Mutations in a minibinder against a sporulation related domain-containing protein

The starting design is a 93-residue minibinder that lays its fifth strand along a strand of the target and rests its helix on the neighbouring surface. The target is a sporulation related domain-containing protein from Pseudomonadota, possibly a single domain of it. All structures and binding effects are computed, not measured.

Target sequence: MQNTPAQSLGRYLITPLTRLTDSGQYAASVSIRRGMHDRIFRLIPRFDSAANAERYALAQGQHFVLNNQLA

Starting design: MSKTLIKNLEAIIKLKNGKKVKVEINSIKIIEKDDKYVTIRADGKIDGRNISIIWMHLADPEITIDSLIKELGDPFIDIFGPEEVVEIKRRAA

In silico complex, binder last:
């Protein structure tokens, strides 16, 4: 796994996760952890680089926390 | 409206360092649905830690619990990383 920096936002720890798919594009997921519960969101967009997937995942994680959209 | 697809699933995830991680999934449900997508939430535990996996699936009239269980390996690859996951062995409860 690439060295992917986590980011704290309040009591949440937001970790972007990336994966190279068979198509050659990168999938993005974001882990949102609070206390003893970890939520993993698998995101739909695909990216041509790990960096873009990481940036998107982090932004989406921040958005979910700030807008209380934690399914 | 949400639809619950209740399934007891155990899986052992084998990592390349030889470690085996036990996963227990107690609930799979559709939490949101529109013309293009369904959003699925699986709840359970990994090594005693509560986990929820949320993913979107293309809307498909042939979606079944078994098809969703087949796809569930992908979220574990996202969590641990594709280089770390050697095998996912599933067992129905």
């Amino acid at each position: 796994m690439q060295n992917t920096p986590a980011q704290s936002l309040g009591r949440y720890l937001i970790t972007p996760l990336t994966r190279l798919t068979d198509s050659g594009q990168y999938a993005a997921s974001v882990s949102i952890r609070r206390g003893m519960h970890d939520r993993i969101f698998r995101l739909i967009p695909r990216f041509d680089s790990a960096a873009n997937a990481e940036r998107y995942a982090l932004a989406q994680g921040q958005h979910f926390v700030l807008n209380n959209q934690l399914a | 409206m949400s639809k619950t697809l209740i399934k007891n699933l155990e899986a052992i995830i084998k990592l390349k360092n030889g470690k085996k991680v036990k996963v227990e999934i107690n609930s799979i449900k559709i939490i949101e649905k529109d013309d293009k997508y369904v959003t699925i939430r699986a709840d359970g535990k990994i090594d005693g830690r509560n986990i929820s996996i949320i993913w979107m699936h293309l809307a498909d009239p042939e979606i079944t619990i078994d098809s969703l269980i087949k796809e569930l390996g992908d979220p574990f690859i996202d969590i641990f990383g594709p280089e770390e996951v050697v095998e996912i062995k599933r067992r129905a409860a």

Binder Asn50, Ser52 and Ile54 form backbone hydrogen bonds with target Met36, Asp38, Ile40 and Arg42, joining the two chains in one sheet. From the helix, binder Asp78 makes salt bridges with target Arg19 and Arg42, and binder Ile79 lies against target Ile40. Mutations always refer to the binder. Each trial modifies the working design, the best so far, and is compared with it.

After I77T, the predicted affinity for the target is about the same. Ile77, in the binder helix, lies against target Arg19, whereas the smaller, more polar threonine makes no lasting contact. Binder Asp78 also comes away from target Ser29. These contacts appear to contribute little here, and the starting design remains the working design.

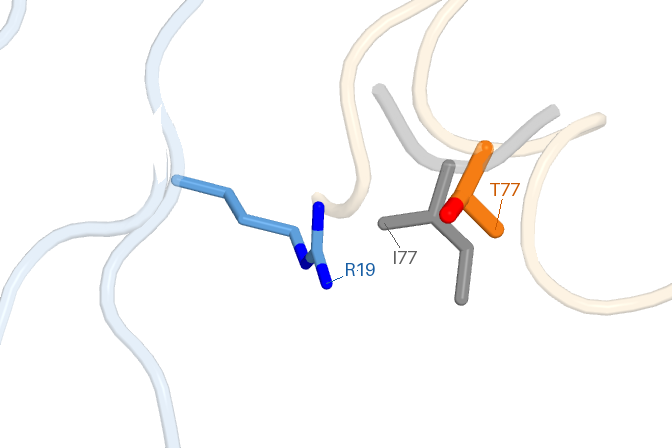
I77T beside target Arg19, with the old side chain in gray, the new one in orange and target residues in blue. Throughout, dashed lines are the polar contacts of just the one model drawn; the text counts only contacts that most of the models share.

For I53P, P75F and E83K together, the computed effect on binding is strongly negative. Binder Ile53 and Glu83 only graze the target, while Pro75 rests on target Arg42. The variant cannot be placed reliably, so its contacts are unknown. Proline lacks an amide hydrogen and could distort the pairing strand, but the loss cannot be assigned to any one mutation. All three are discarded.

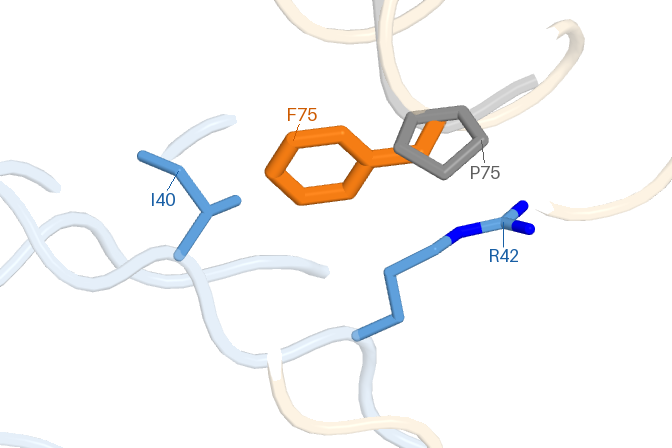
P75F near target Ile40 and Arg42, with the variant laid onto the earlier design's pose.

When R49I is introduced, modelled binding declines. Arg49, on the binder's pairing strand, lies against target Arg33 despite their like charges and hydrogen bonds to the backbone of target Gly35. The variant has no dependable binding position. Isoleucine removes the repulsion but cannot supply a side-chain hydrogen bond, which may matter more. Arg49 stays.

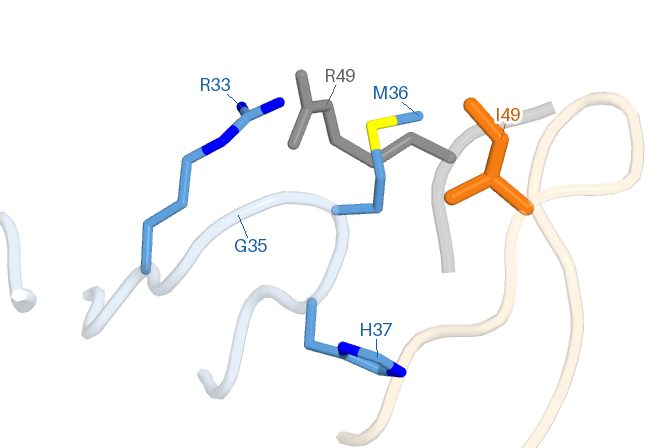
R49I with target Arg33, Gly35, Met36 and His37.

After I54A, P75R and D78E, the predicted affinity is lower, and the geometry of the complex is uncertain. Alanine has little to offer target Phe41 and Ala71, which binder Ile54 covers. Arginine at binder position 75 brings positive charge toward target Arg42, and glutamate lengthens the acid that bridges target Arg19 and Arg42. Any of these could contribute, and none is kept.

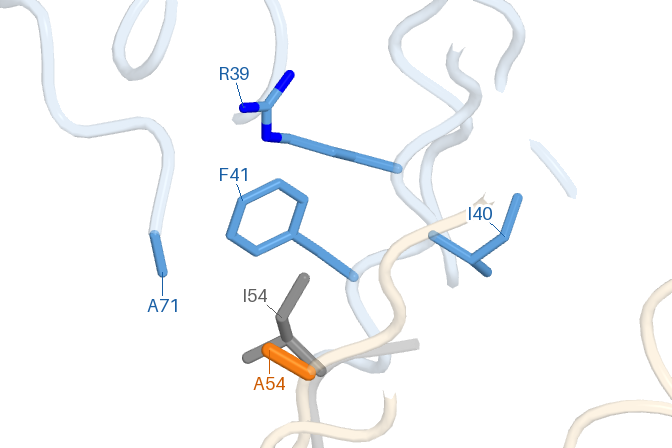
I54A with target Arg39, Ile40, Phe41 and Ala71, the variant laid onto the earlier design's pose.

The computed effect of R41Q is negative for binding. Arg41, on the binder's fourth strand, sits near the like-charged target Arg39, but it also touches the target's terminal Ala71 and hydrogen bonds to its backbone. No reliable arrangement emerges for the variant. The shorter, neutral glutamine may be less able to hold the end of the target chain, so Arg41 is retained.

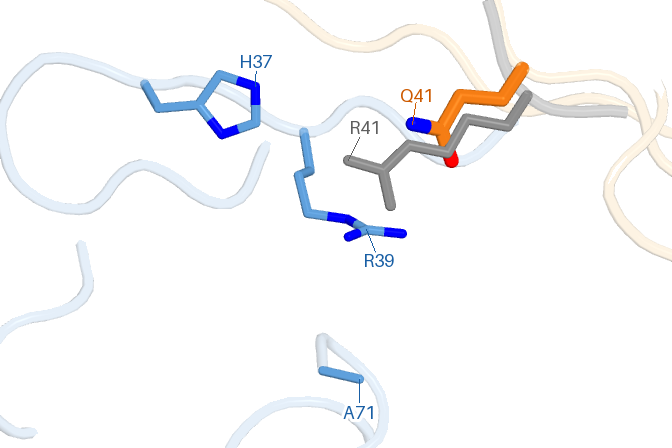
R41Q with target His37, Arg39 and Ala71.

With I79V in the working design, predicted binding declines. Binder Ile79 makes a hydrophobic contact from the helix to target Ile40. Valine is one carbon smaller and is generally less comfortable in a helix, so it may loosen that contact, although the variant's placement is too uncertain to confirm this. The mutation is dropped.

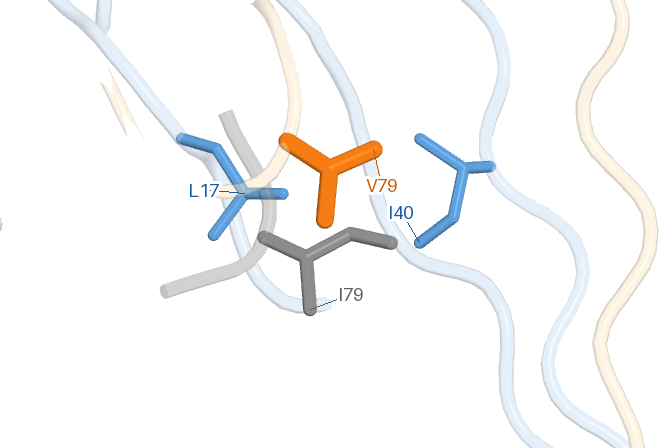
I79V with target Leu17 and Ile40.

After I31E, S52R and D78E, the predicted affinity is much lower. Binder Ile31, on the third strand, only brushes target Ala71. Binder Ser52 hydrogen bonds to target His37 and lies against target Arg39, where an arginine would add bulk and like charge. D78E again alters the reach of the salt-bridging acid. With no trustworthy model of the complex, the causes remain unresolved, and the set is rejected.

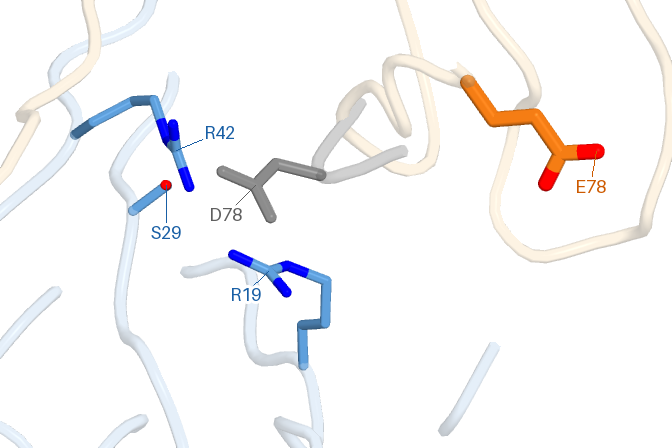
D78E with target Arg19, Ser29 and Arg42, the variant laid onto the earlier design's pose.

Relative to the working design, R49A is computed to be unfavorable for binding, and its position on the target is ill defined. Alanine, like isoleucine, cannot reproduce the side-chain hydrogen bond to target Gly35. Since both a small and a bulky nonpolar replacement fare worse, the arginine's reach and polar tip probably outweigh its repulsion from target Arg33. It again stays.

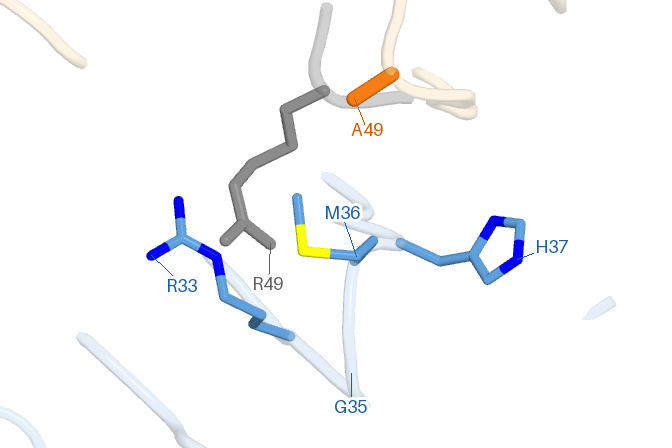
R49A with target Arg33, Gly35, Met36 and His37.

When M56K is introduced, modelled binding improves. Binder position 56, toward the end of the pairing strand, lies against target Ile44 with either side chain, and binder Asp78 loses its packing on target Ser29. Lysine can keep a nonpolar contact through its carbon chain while exposing its charge to water, but the contacts do not explain the gain. M56K enters the working design.

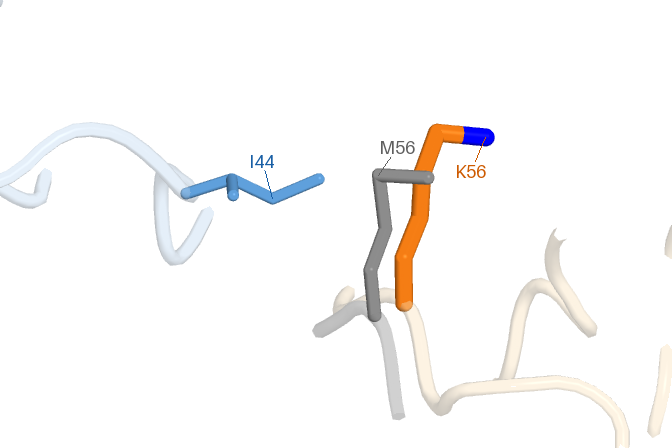
M56K beside target Ile44.

After N50K, the predicted affinity is higher. Like the asparagine, binder Lys50 pairs through its backbone with target Met36 and Asp38 and rests on target His37. Binder Ile77 moves off target Arg19. No new contact accounts for the result, though lysine generally suits a strand better than asparagine and may steady the pairing. N50K is carried forward.

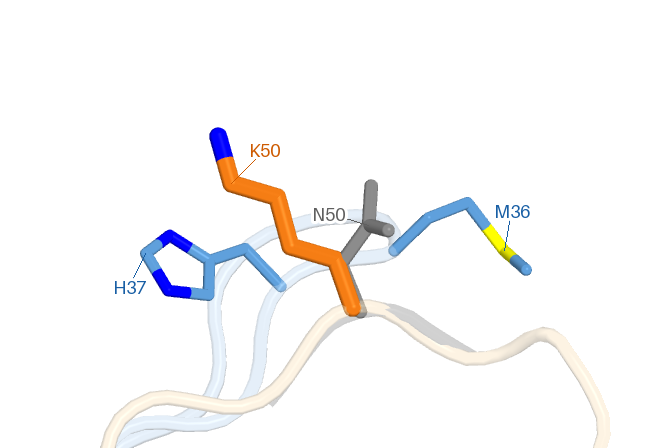
N50K with target Met36 and His37.

The computed effect of S52A on binding is strongly negative. Binder Ala52 keeps the backbone bonds to target Asp38 and Ile40 but has no hydroxyl to bond with target His37. Binder Arg41 also stops packing on target Ala71. One or both contacts seem important in this sequence context, and the mutation is not adopted.

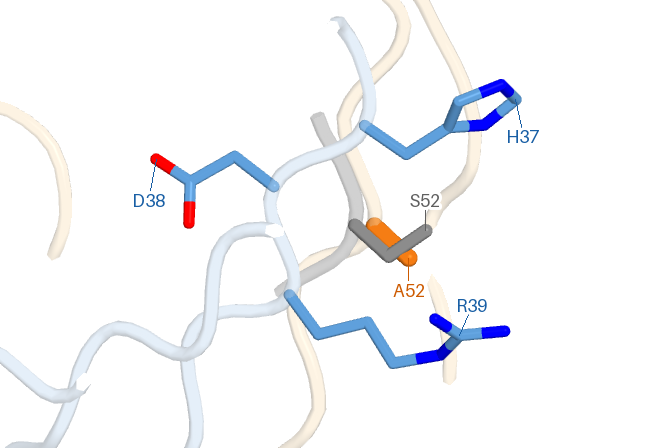
S52A with target His37, Asp38 and Arg39.

When R41Q, I54V and E83R are introduced together, predicted binding declines. Binder Gln41 only grazes target Ala71, without the arginine's hydrogen bond. Binder Val54 keeps its strand pairing and its contact with target Phe41 but no longer reaches Ala71. Binder position 83 stays clear of the target, and binder Ile53 loses a contact with target Arg42. A weaker hold on the target's terminus is a plausible shared cause. The working design is unchanged.

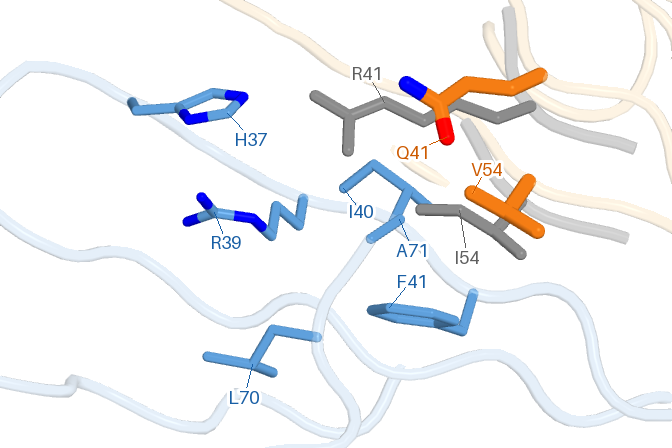
I54V and R41Q with target His37, Arg39, Ile40, Phe41, Leu70 and Ala71.

After I6V, the predicted affinity is lower. Neither side chain at this position on the binder's first strand makes a persistent contact with the target, so the interface offers no explanation. An indirect effect on the binder's own packing is possible. Ile6 is kept.

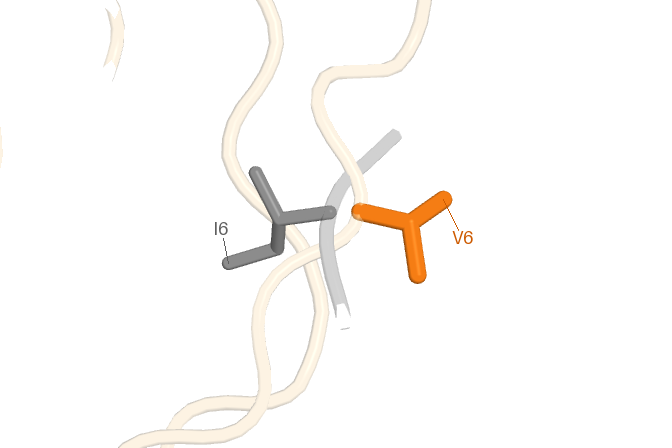
I6V, with no target residue close enough to be drawn.

Against the working design, E71D is computed to be strongly unfavorable for binding. Glu71, in the binder helix, has no lasting target contact, and aspartate only brushes target Arg42. The contacts do not account for so large a loss. Aspartate is a poorer helix former and might unsettle the segment leading to binder Asp78 and Ile79. The mutation is discarded.

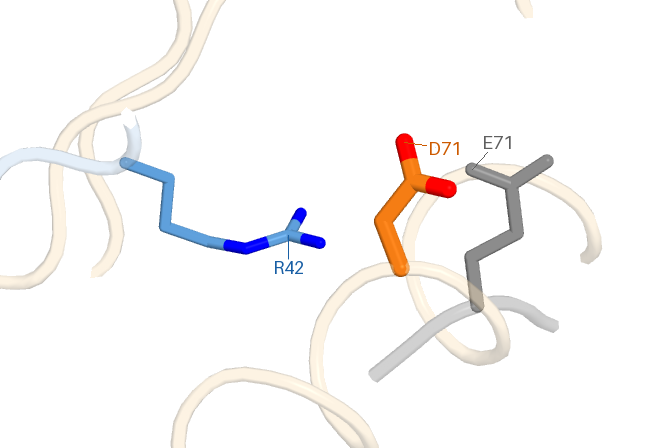
E71D near target Arg42, with the old binder laid onto the new pose.

When I54V is introduced alone, modelled binding declines sharply. The backbone bonds to target Ile40 and Arg42 and the contact with target Phe41 persist, but the contact with target Ala71 disappears. Isoleucine's extra carbon appears to let it span both side chains. The milder loss alongside R41Q and E83R suggests that the penalty depends on context. Binder Ile54 stays.

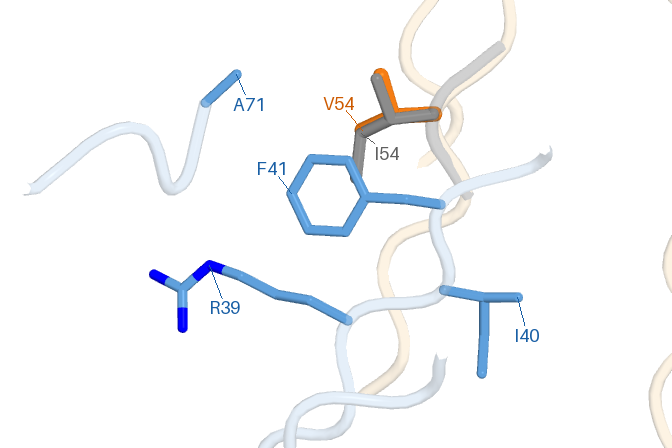
I54V with target Arg39, Ile40, Phe41 and Ala71.

After I46R, S52A and P75V, the predicted affinity is higher. Binder position 46, on the fourth strand, has no steady target contact before or after. Binder Ala52 again gives up the bond to target His37, while binder Val75 packs against target Arg42, which the proline by now only grazes. Binder Ile77 returns to target Arg19 and adds a backbone hydrogen bond to it, and binder Asp78 gains a salt bridge with target Arg46. Binder Arg41 and Ile53 lose their packing on target Ala71 and Arg42, respectively. A better seated helix may offset the cost that S52A carries alone, but no single mutation can be credited. All three are kept.

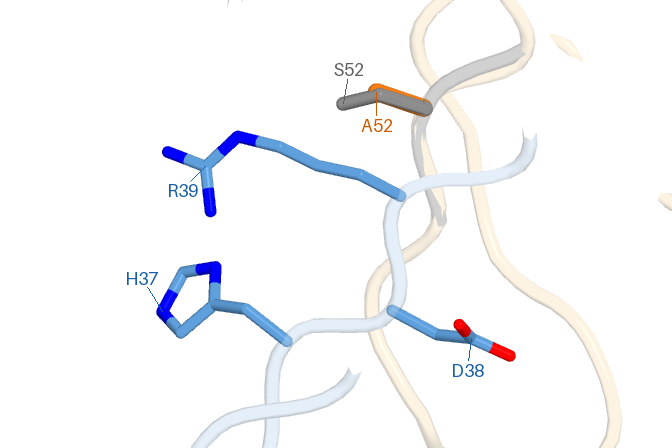
S52A with target His37, Asp38 and Arg39.

The best design overall carries I46R, N50K, S52A, M56K and P75V. It is predicted to bind far better than the starting design, with a confidently modelled interface.

Final design: MSKTLIKNLEAIIKLKNGKKVKVEINSIKIIEKDDKYVTIRADGKRDGRKIAIIWKHLADPEITIDSLIKELGDVFIDIFGPEEVVEIKRRAA

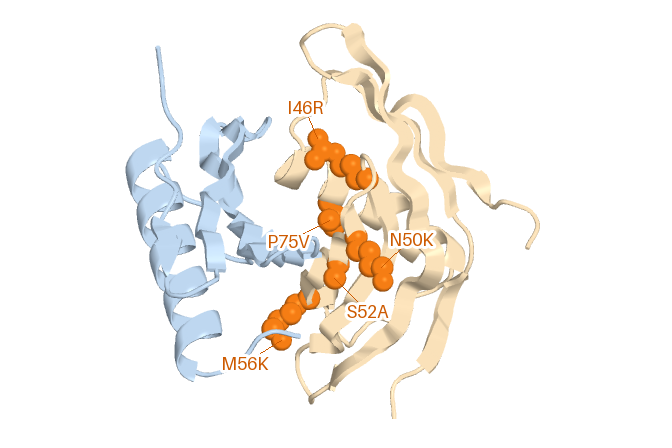
The whole final complex, with the target in pale blue, the binder in pale orange and the side chains that differ from the start as orange spheres.

For this target, the predictions favor a binder strand that pairs through positions 50, 52 and 54 with target Met36, Asp38, Ile40 and Arg42. They favor lysine at binder positions 50 and 56, isoleucine at 54 to cover target Phe41 and Ala71, and arginines at 41 and 49 to bond with the backbone of target Ala71 and Gly35, even beside positive charges. At binder position 52, serine is preferred to alanine except in the combination with I46R and P75V. In the helix, the best model has Val75 against target Arg42, Ile79 against target Ile40, and Asp78 bridging target Arg19, Arg42 and Arg46, although the need for aspartate is never tested alone. The predictions argue against shortening binder Ile54 or Ile79, replacing the two backbone-bonding arginines with the neutral residues tried, and assuming that conservative mutations outside the main contacts, such as I6V and E71D, are harmless.